Our target is a bacterial transcriptional regulator of the XRE family, or possibly one domain of it: MEIIVRLDVVLALRKRTGRDVAAEIGISEQNLSLLKSGKVKGIRFETLAKLCEVLDCQPGDLLEASPASSG

The binder is an antibody Fv, which starts as: VH: QVQLVQSGAEVKKPGASVKVSCKASGYTFTDSFVNWVRQATGQGLEWMGGMYIPSGKTGYAQKFQGRVTMTTNTAISTAYMELSSLRSEDTAVYYCVRLQPGEPGRRTSYFFDPWGQGTLVTVSS VL: QSVLTQPPSASGTPGQRVTISCSGSSSNIGRGYVSWYQQLPGTAPKLLIYSNNKRPSGVPDRFSGSKSGTSASLAIGGLQSEDEADYYCAAGDRSRILLTVFGGGTRLTVL

The two are predicted to dock like this:
């Protein structure tokens, strides 16, 4: 079981850049880039909540549990 | 001109699979979304699923989970939709569509333009 | 059953104004934008209205859209015989990021 991060999909649907969203929620562009690539070990609930607010989405739009690597 | 051209009509038996192709031209395929919508004869439009092409991430309608697979070959700007375990109820015209985001912002604002010409898939014994 | 509700049919005479309603919920129309599609007999659907009320290039200004609350409306002024078609509303649904829900369609007859 692995977690697939869909932040790239949501950003594209909203026509928002990672840079502008990072600034709006108060994190670095580097941290947002790591979230976008899915190369993070975790995400703080505070950060997740801010992403959901500024992108008008639910945590399940940003994070999906999937069987390992089969896609 | 922006265009989606689909593969030709198919006749299949129940239990078989079908793979419909959709070739894009006139825009940057690798920066886009593709979606698939079907329409049974005399019926309305039914969303099947879509893909964000840059990352290959898909979302499928619950009804088709486990039977549908959407893929691309970016080298030839082509999207594919494969539907398995076909039943007579799957007889429909299948459309590929480009999803375009509308306005920048917080709310979902997108639309489908253009549509492919459609591919009739007939499932009969 | 379609998620968005449209009347199954509508009719008018040439020159009249016709409206087609589209009723949804707070999870779709209420939080997002509506698009409308025209499907002429034997053809693929074609984008008619996006972002509630915007017309793409090539769509005459006698086509207009509006949204209020959880409902949307397509208006066709100066009705013409070539407007005889099926019309569909669509919206995203907040329950799932890519999910698109359609109305059941309205068959417009020009008498």
């Amino acid at each position: 079981m692995e977690i697939i991060v869909r932040l790239d999909v949501v950003l594209a649907l909203r026509k928002r850049t990672g840079r502008d969203v990072a600034a709006e929620i108060g994190i670095s562009e580097q941290n947002l880039s790591l979230l976008k690539s899915g190369k993070v070990k975790g995400i703080r609930f505070e950060t997740l909540a801010k992403l959901c607010e500024v992108l008008d989405c639910q945590p399940g739009d940003l994070l999906e549990a999937s069987p390992a690597s089969s896609g | 001109q922006v265009q989606l051209v689909q593969s030709g009509a198919e006749v299949k038996k129940p239990g078989a699979s079908v793979k419909v192709s959709c070739k894009a031209s006139g825009y940057t395929f690798t920066d886009s979304f593709v979606n698939w919508v079907r329409q049974a004869t005399g019926q309305g439009l039914e969303w099947m699923g879509g893909m964000y092409i840059p990352s290959g991430k898909t979302g499928y309608a619950q009804k088709f989970q486990g039977r549908v697979t959407m893929t691309t070959n970016t080298a030839i700007s082509t999207a594919y939709m494969e539907l398995s375990s076909l039943r007579s109820e799957d007889t429909a015209v299948y459309y590929c569509v480009r999803l375009q985001p509308g306005e920048p912002g917080r709310r979902t604002s997108y639309f489908f333009d253009p549509w492919g010409q459609g591919t009739l898939v007939t499932v009969s014994s | 059953q379609s998620v968005l509700t449209q009347p199954p049919s509508a009719s008018g005479t040439p020159g009249q104004r016709v409206t087609i309603s589209c009723s949804g919920s707070s999870s779709n129309i209420g939080r997002g934008y509506v698009s409308w599609y025209q499907q002429l007999p034997g053809t693929a659907p074609k984008l008619l209205i996006y972002s509630n009320n915007k017309r793409p290039s090539g769509v005459p200004d006698r086509f207009s859209g509006s949204k209020s609350g959880t409902s949307a409306s397509l208006a066709i002024g100066g009705l013409q015989s070539e407007d005889e078609a099926d019309y569909y509303c669509a919206a995203g649904d907040r329950s799932r990021i890519l999910l698109t829900v359609f109305g059941g369609g309205t068959r417009l007859t020009v008498l």

The site is mostly helical, with hydrophobic V9, V10, A12 and L13 amid charged D8, R14, K15, D56 and D61. Numbering is sequential along each chain. I call binder residues heavy or light, and unlabelled residues are the target's. Every structure and binding outcome here is computed, not measured. Each mutant is built from the incumbent, the best design so far.

We begin with heavy F to N at position 33, Y to H at 52, K to S at 57 and Y to Q at 110. The original residues cover D8, V9, A12 and L13, with heavy K57 salt-bridging D8. My prediction is that this combination greatly weakens binding. No reliable pose emerges, perhaps because so much hydrophobic cover goes at once.

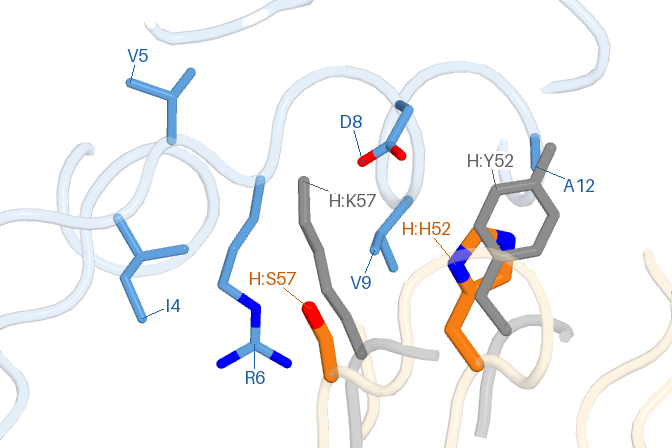
Heavy K to S at 57 and Y to H at 52 near D8, V9 and A12, with old side chains gray, new ones orange and target residues blue. The close-ups each come from a single predicted structure, whose polar contacts are dashed; a bond that most other predictions lack is treated as absent in the text.

Next is heavy R to G at position 107, where arginine grazes R14 and D56. The modelled interaction is essentially unaffected, so the incumbent stays. Glycine's backbone hydrogen-bonds to D56, while neighboring loop residues lose bonds to R14 and E24. Gains and losses may cancel.

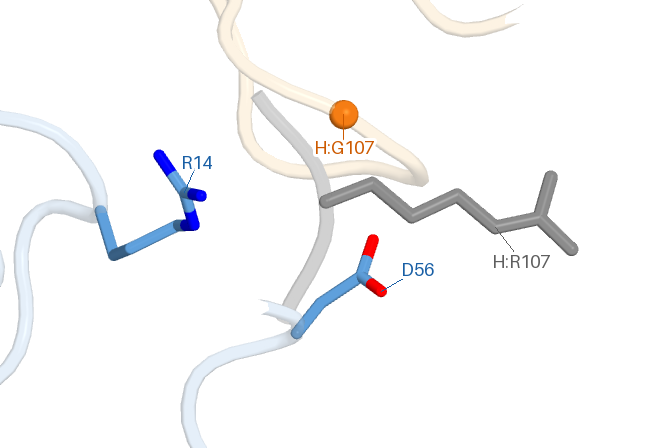
Heavy R to G at 107, with R14 and D56.

Now take heavy Y to I at position 52, G to Y at 102 and G to T at 105, plus light R to V at 31. Tyrosine covers D8, V9 and A12, the glycine backbones bond to K15 and R14, and arginine pairs with D56. Against the incumbent, predicted affinity falls sharply. Without a dependable pose, I cannot assign blame.

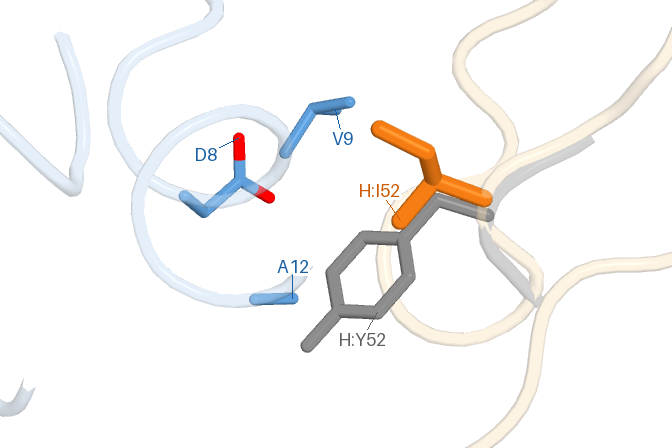
Heavy Y to I at 52, overlaid on the earlier pose, with D8, V9 and A12.

Another mutant combines heavy S to P at position 55, G to N at 102 and R to K at 107 with light R to T at 94. Serine bonds to D8 and glycine to K15, while both arginines only brush the target. I expect much weaker binding. The pose is again uncertain, though proline certainly cannot donate serine's hydrogen bond.

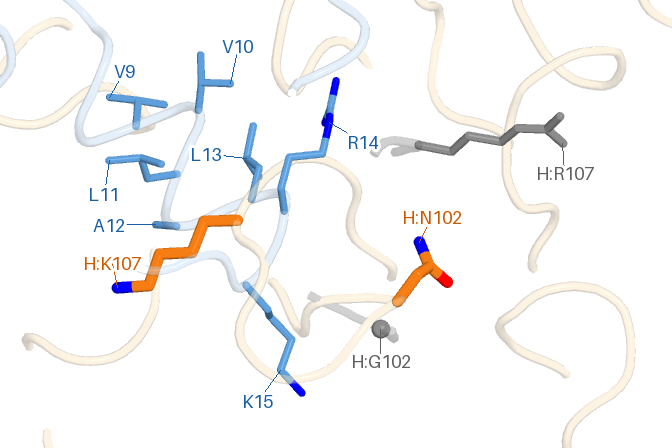
Heavy R to K at 107 and G to N at 102, overlaid on the earlier pose, near L13, R14 and K15.

Consider heavy S to F at position 109, which has no lasting target contact. The predicted interaction suffers. Phenylalanine finds no partner either, and heavy R106 loses its backbone bond to R14, so the bulk may disturb the loop.

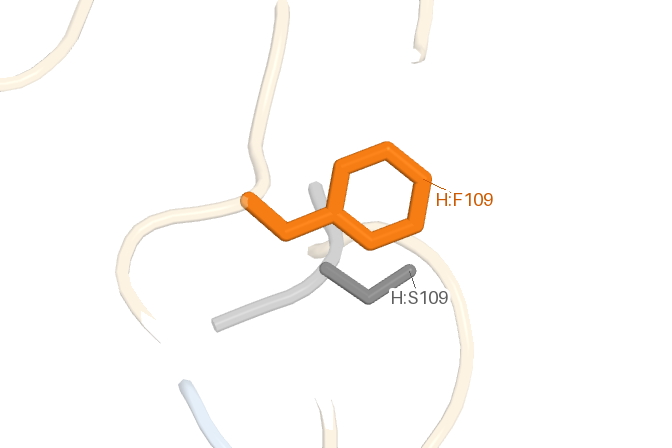
Heavy S to F at 109, with no target residue close enough to draw.

Now we try heavy G to Y at position 105, R to G at 106 and T to H at 108, plus light L to W at 98. All three heavy residues bond to R14, arginine also touches E24 and V54, and leucine rests on V9 and L13. Compared with the incumbent, this mutant gains predicted affinity and takes over.

Heavy Y105 packs against and hydrogen-bonds to K15, and heavy H108 does likewise with R14. Heavy G106 bonds backbone to backbone with R14, light W98 meets V9, and heavy G102 loses its bond to K15. Polar rings plausibly suit these long basic side chains, covering the stems and bonding as well, but no substitution can be credited separately.

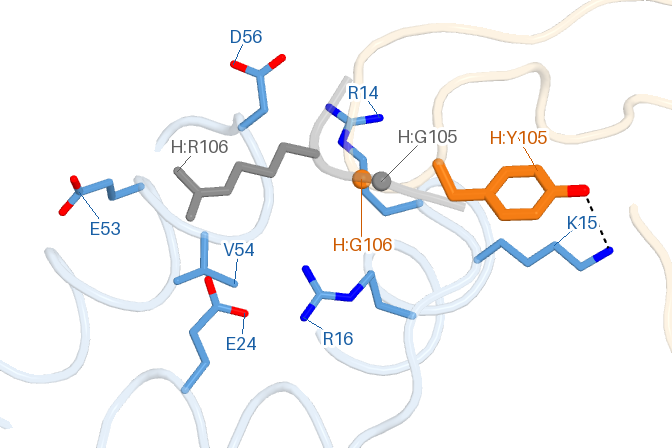
Heavy R to G at 106 and G to Y at 105, with R14, K15, E24 and V54.

From there we make heavy K to H at position 57 and R to N at 107, with light R to E at 31 and I to A at 97. Lysine pairs with D8, heavy R107 now pairs with D56, light R31 skims D56, and isoleucine touches V10, L13 and D61. The model says binding weakens greatly. Histidine still hydrogen-bonds to D8, but both salt bridges vanish, and alanine reaches only D61. Lost charge pairing and lost packing probably both contribute.

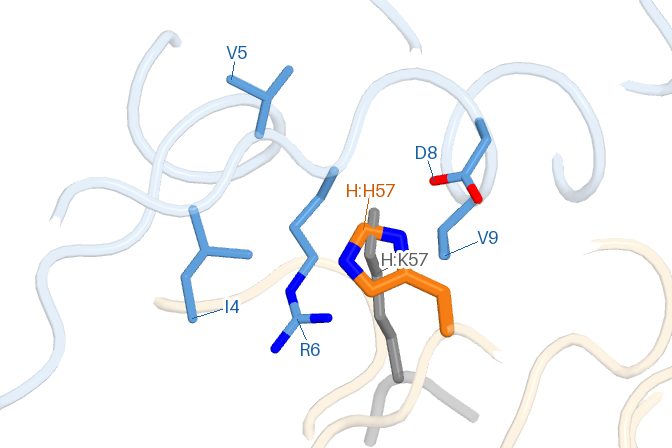
Heavy K to H at 57, with V5, D8 and V9.

What about heavy S to R at position 55, the serine bonded to D8? The computed interaction suffers badly. Arginine lies against D8 without that bond and brings positive charge near K36, while some distant bonds to R14 and D56 disappear. This spot seems to favor a small donor.

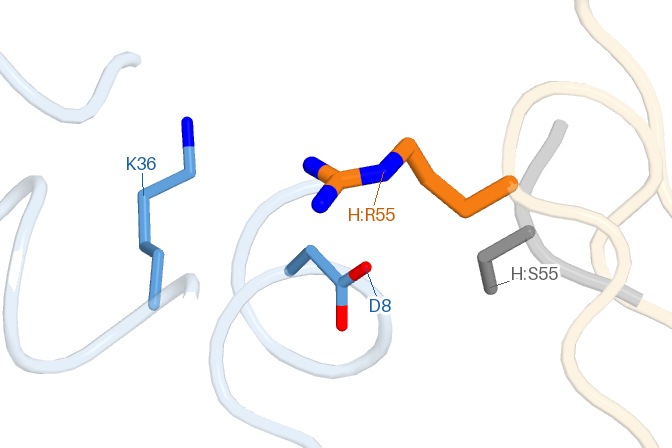
Heavy S to R at 55, with D8 and K36.

We return to heavy R to K at position 107, now alone, replacing the arginine that salt-bridges D56. Relative to the incumbent, predicted affinity rises, and we carry this mutant forward. Lysine packs on D56 and its backbone bonds to R14. The slimmer side chain may help the remodelled loop settle. Notice that this substitution earlier belonged to a mutant with no reliable pose, so a group's result cannot judge each member.

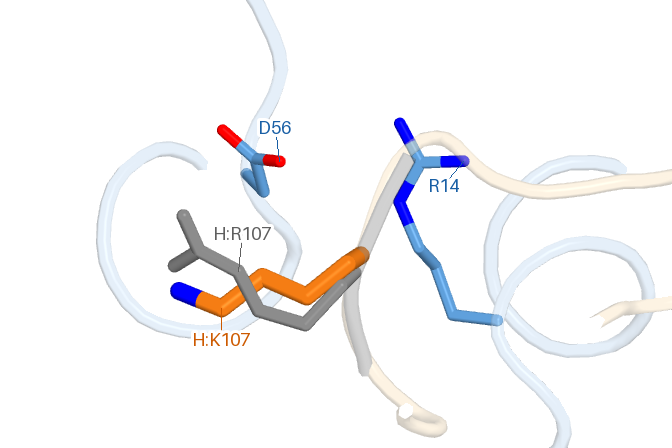
Heavy R to K at 107, with R14 and D56.

Next come heavy Y to H at position 52, S to T at 55 and S to N at 109, with light I to V at 97. Heavy Y52 and S55 engage D8, heavy S109 grazes L13, and isoleucine touches V10, L13 and D61. I predict weaker binding. Histidine leaves D8, threonine touches it without bonding, and heavy H108 loses its bonds to R14 and D56. Valine's new backbone bond to D61 apparently cannot compensate.

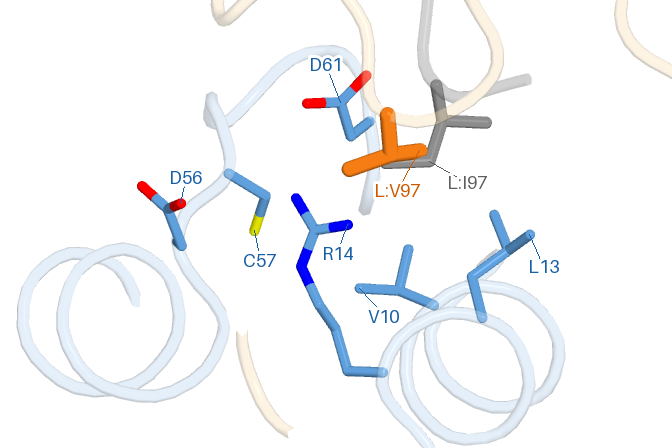
Light I to V at 97, with V10, L13, R14 and D61.

Now try heavy F to W at position 33, which lies across V9, A12 and L13. The modelled interaction suffers. Tryptophan keeps the same partners, and neighbors add packing on L13, so the contacts do not explain the loss.

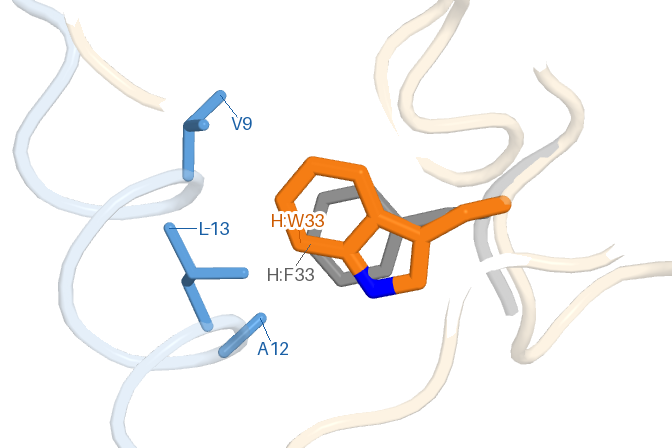
Heavy F to W at 33, with V9, A12 and L13.

Then comes heavy Y to W at position 110, which makes no consistent contact. Beside the incumbent, predicted affinity is about the same, and we keep tyrosine. Tryptophan only brushes R14, probably too peripheral a contact to matter.

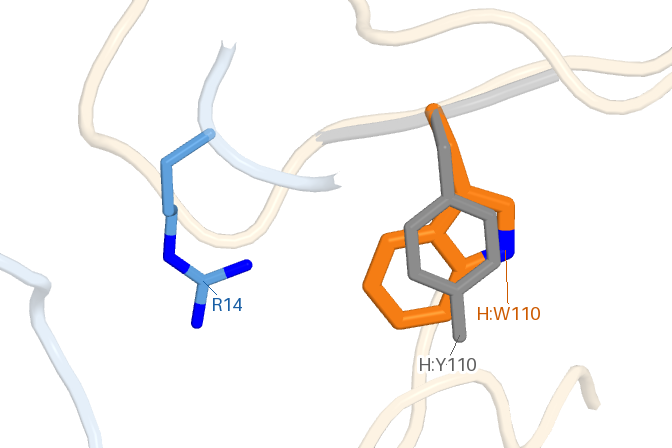
Heavy Y to W at 110, with R14.

Take heavy L to Q at position 99, a leucine just within reach of L13. My expectation is that binding weakens greatly. Glutamine also grazes L13, and although other residues gain contacts, heavy H108 loses its backbone bond to D56. Perhaps leucine supports the loop from within.

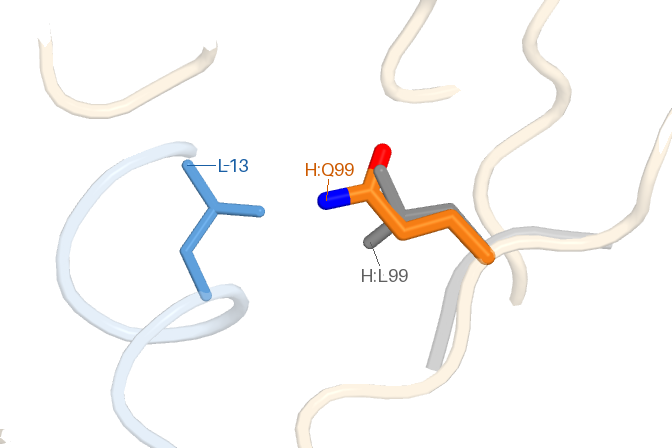
Heavy L to Q at 99, with L13.

Here we combine heavy S to K at position 55, P to N at 101 and Y to Q at 105 with light R to W at 94. Serine bonds to D8, proline and tyrosine flank K15, and arginine now salt-bridges D56. The predicted interaction suffers heavily. Asparagine adds bonds to L13 and K15, but lysine scarcely meets D8, glutamine shifts to R16, and tryptophan packs on D56 without pairing charges. Losing the bonds to both aspartates may outweigh the gains.

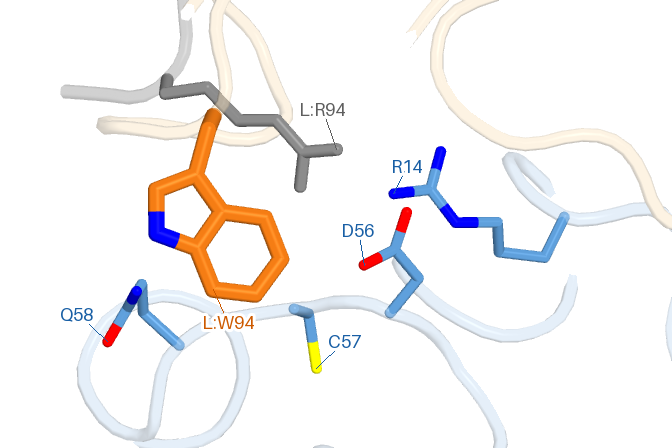
Light R to W at 94, with R14, D56, C57 and Q58.

Now consider heavy P to F at position 101 and G to N at 106, with light I to N at 97 and W to Y at 98. Proline touches K15, glycine bonds to R14, and both light residues cover L13. Compared with the incumbent, computed affinity drops steeply. No trustworthy pose forms, so stripping hydrophobic cover from L13 is only a possible cause.

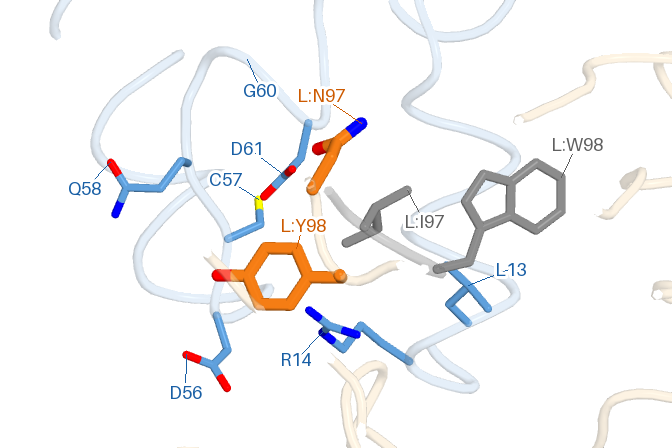
Light I to N at 97 and W to Y at 98, overlaid on the earlier pose, with L13, R14 and D61.

We turn to heavy F to L at position 33, Y to F at 52 and L to I at 99, plus light R to Y at 94. The rings cover V9 and A12, leucine skims L13, and arginine pairs with D56. I predict far weaker binding. Heavy F52 keeps its partners, but heavy L33 reaches only L13, light Y94 trades the salt bridge for a hydrogen bond, and heavy H108 loses its bond to D56. Both patches probably pay a price.

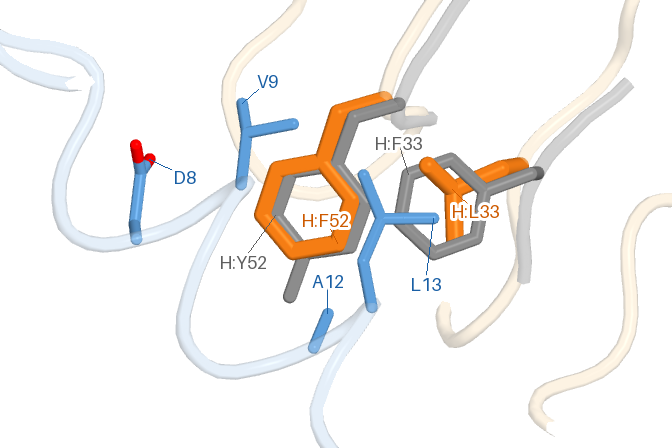
Heavy Y to F at 52 and F to L at 33, with D8, V9, A12 and L13.

The best design therefore carries heavy Y105, G106, K107 and H108, with light W98. It has a confidently modelled interface and is predicted to bind far better than the start: VH: QVQLVQSGAEVKKPGASVKVSCKASGYTFTDSFVNWVRQATGQGLEWMGGMYIPSGKTGYAQKFQGRVTMTTNTAISTAYMELSSLRSEDTAVYYCVRLQPGEPYGKHSYFFDPWGQGTLVTVSS VL: QSVLTQPPSASGTPGQRVTISCSGSSSNIGRGYVSWYQQLPGTAPKLLIYSNNKRPSGVPDRFSGSKSGTSASLAIGGLQSEDEADYYCAAGDRSRIWLTVFGGGTRLTVL

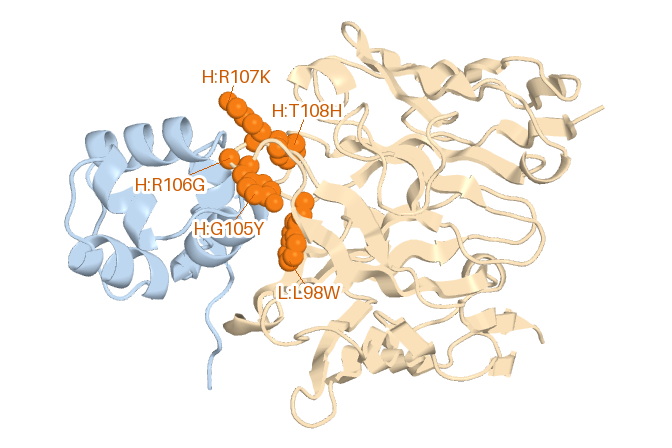
The final complex, target pale blue and binder pale orange, with side chains that differ from the start as orange spheres.

So what does this target want? The predictions favor hydrophobic cover over V9, V10, A12 and L13, from heavy F33 and Y52 and light I97 and W98. At D8 they favor a small donor, heavy S55, beside a positive charge, heavy K57. Around R14 and K15 they favor polar rings at heavy 105 and 108, with glycine and lysine between them offering backbone bonds. D56 is met by heavy K107 and a salt bridge from light R94. Several of these preferences rest on grouped substitutions and remain tentative.

The clearest things to avoid come from single substitutions: arginine at heavy 55, tryptophan at heavy 33, glutamine at heavy 99 and phenylalanine at heavy 109. Those last two positions hardly meet the target, yet changing them can still cost predicted affinity.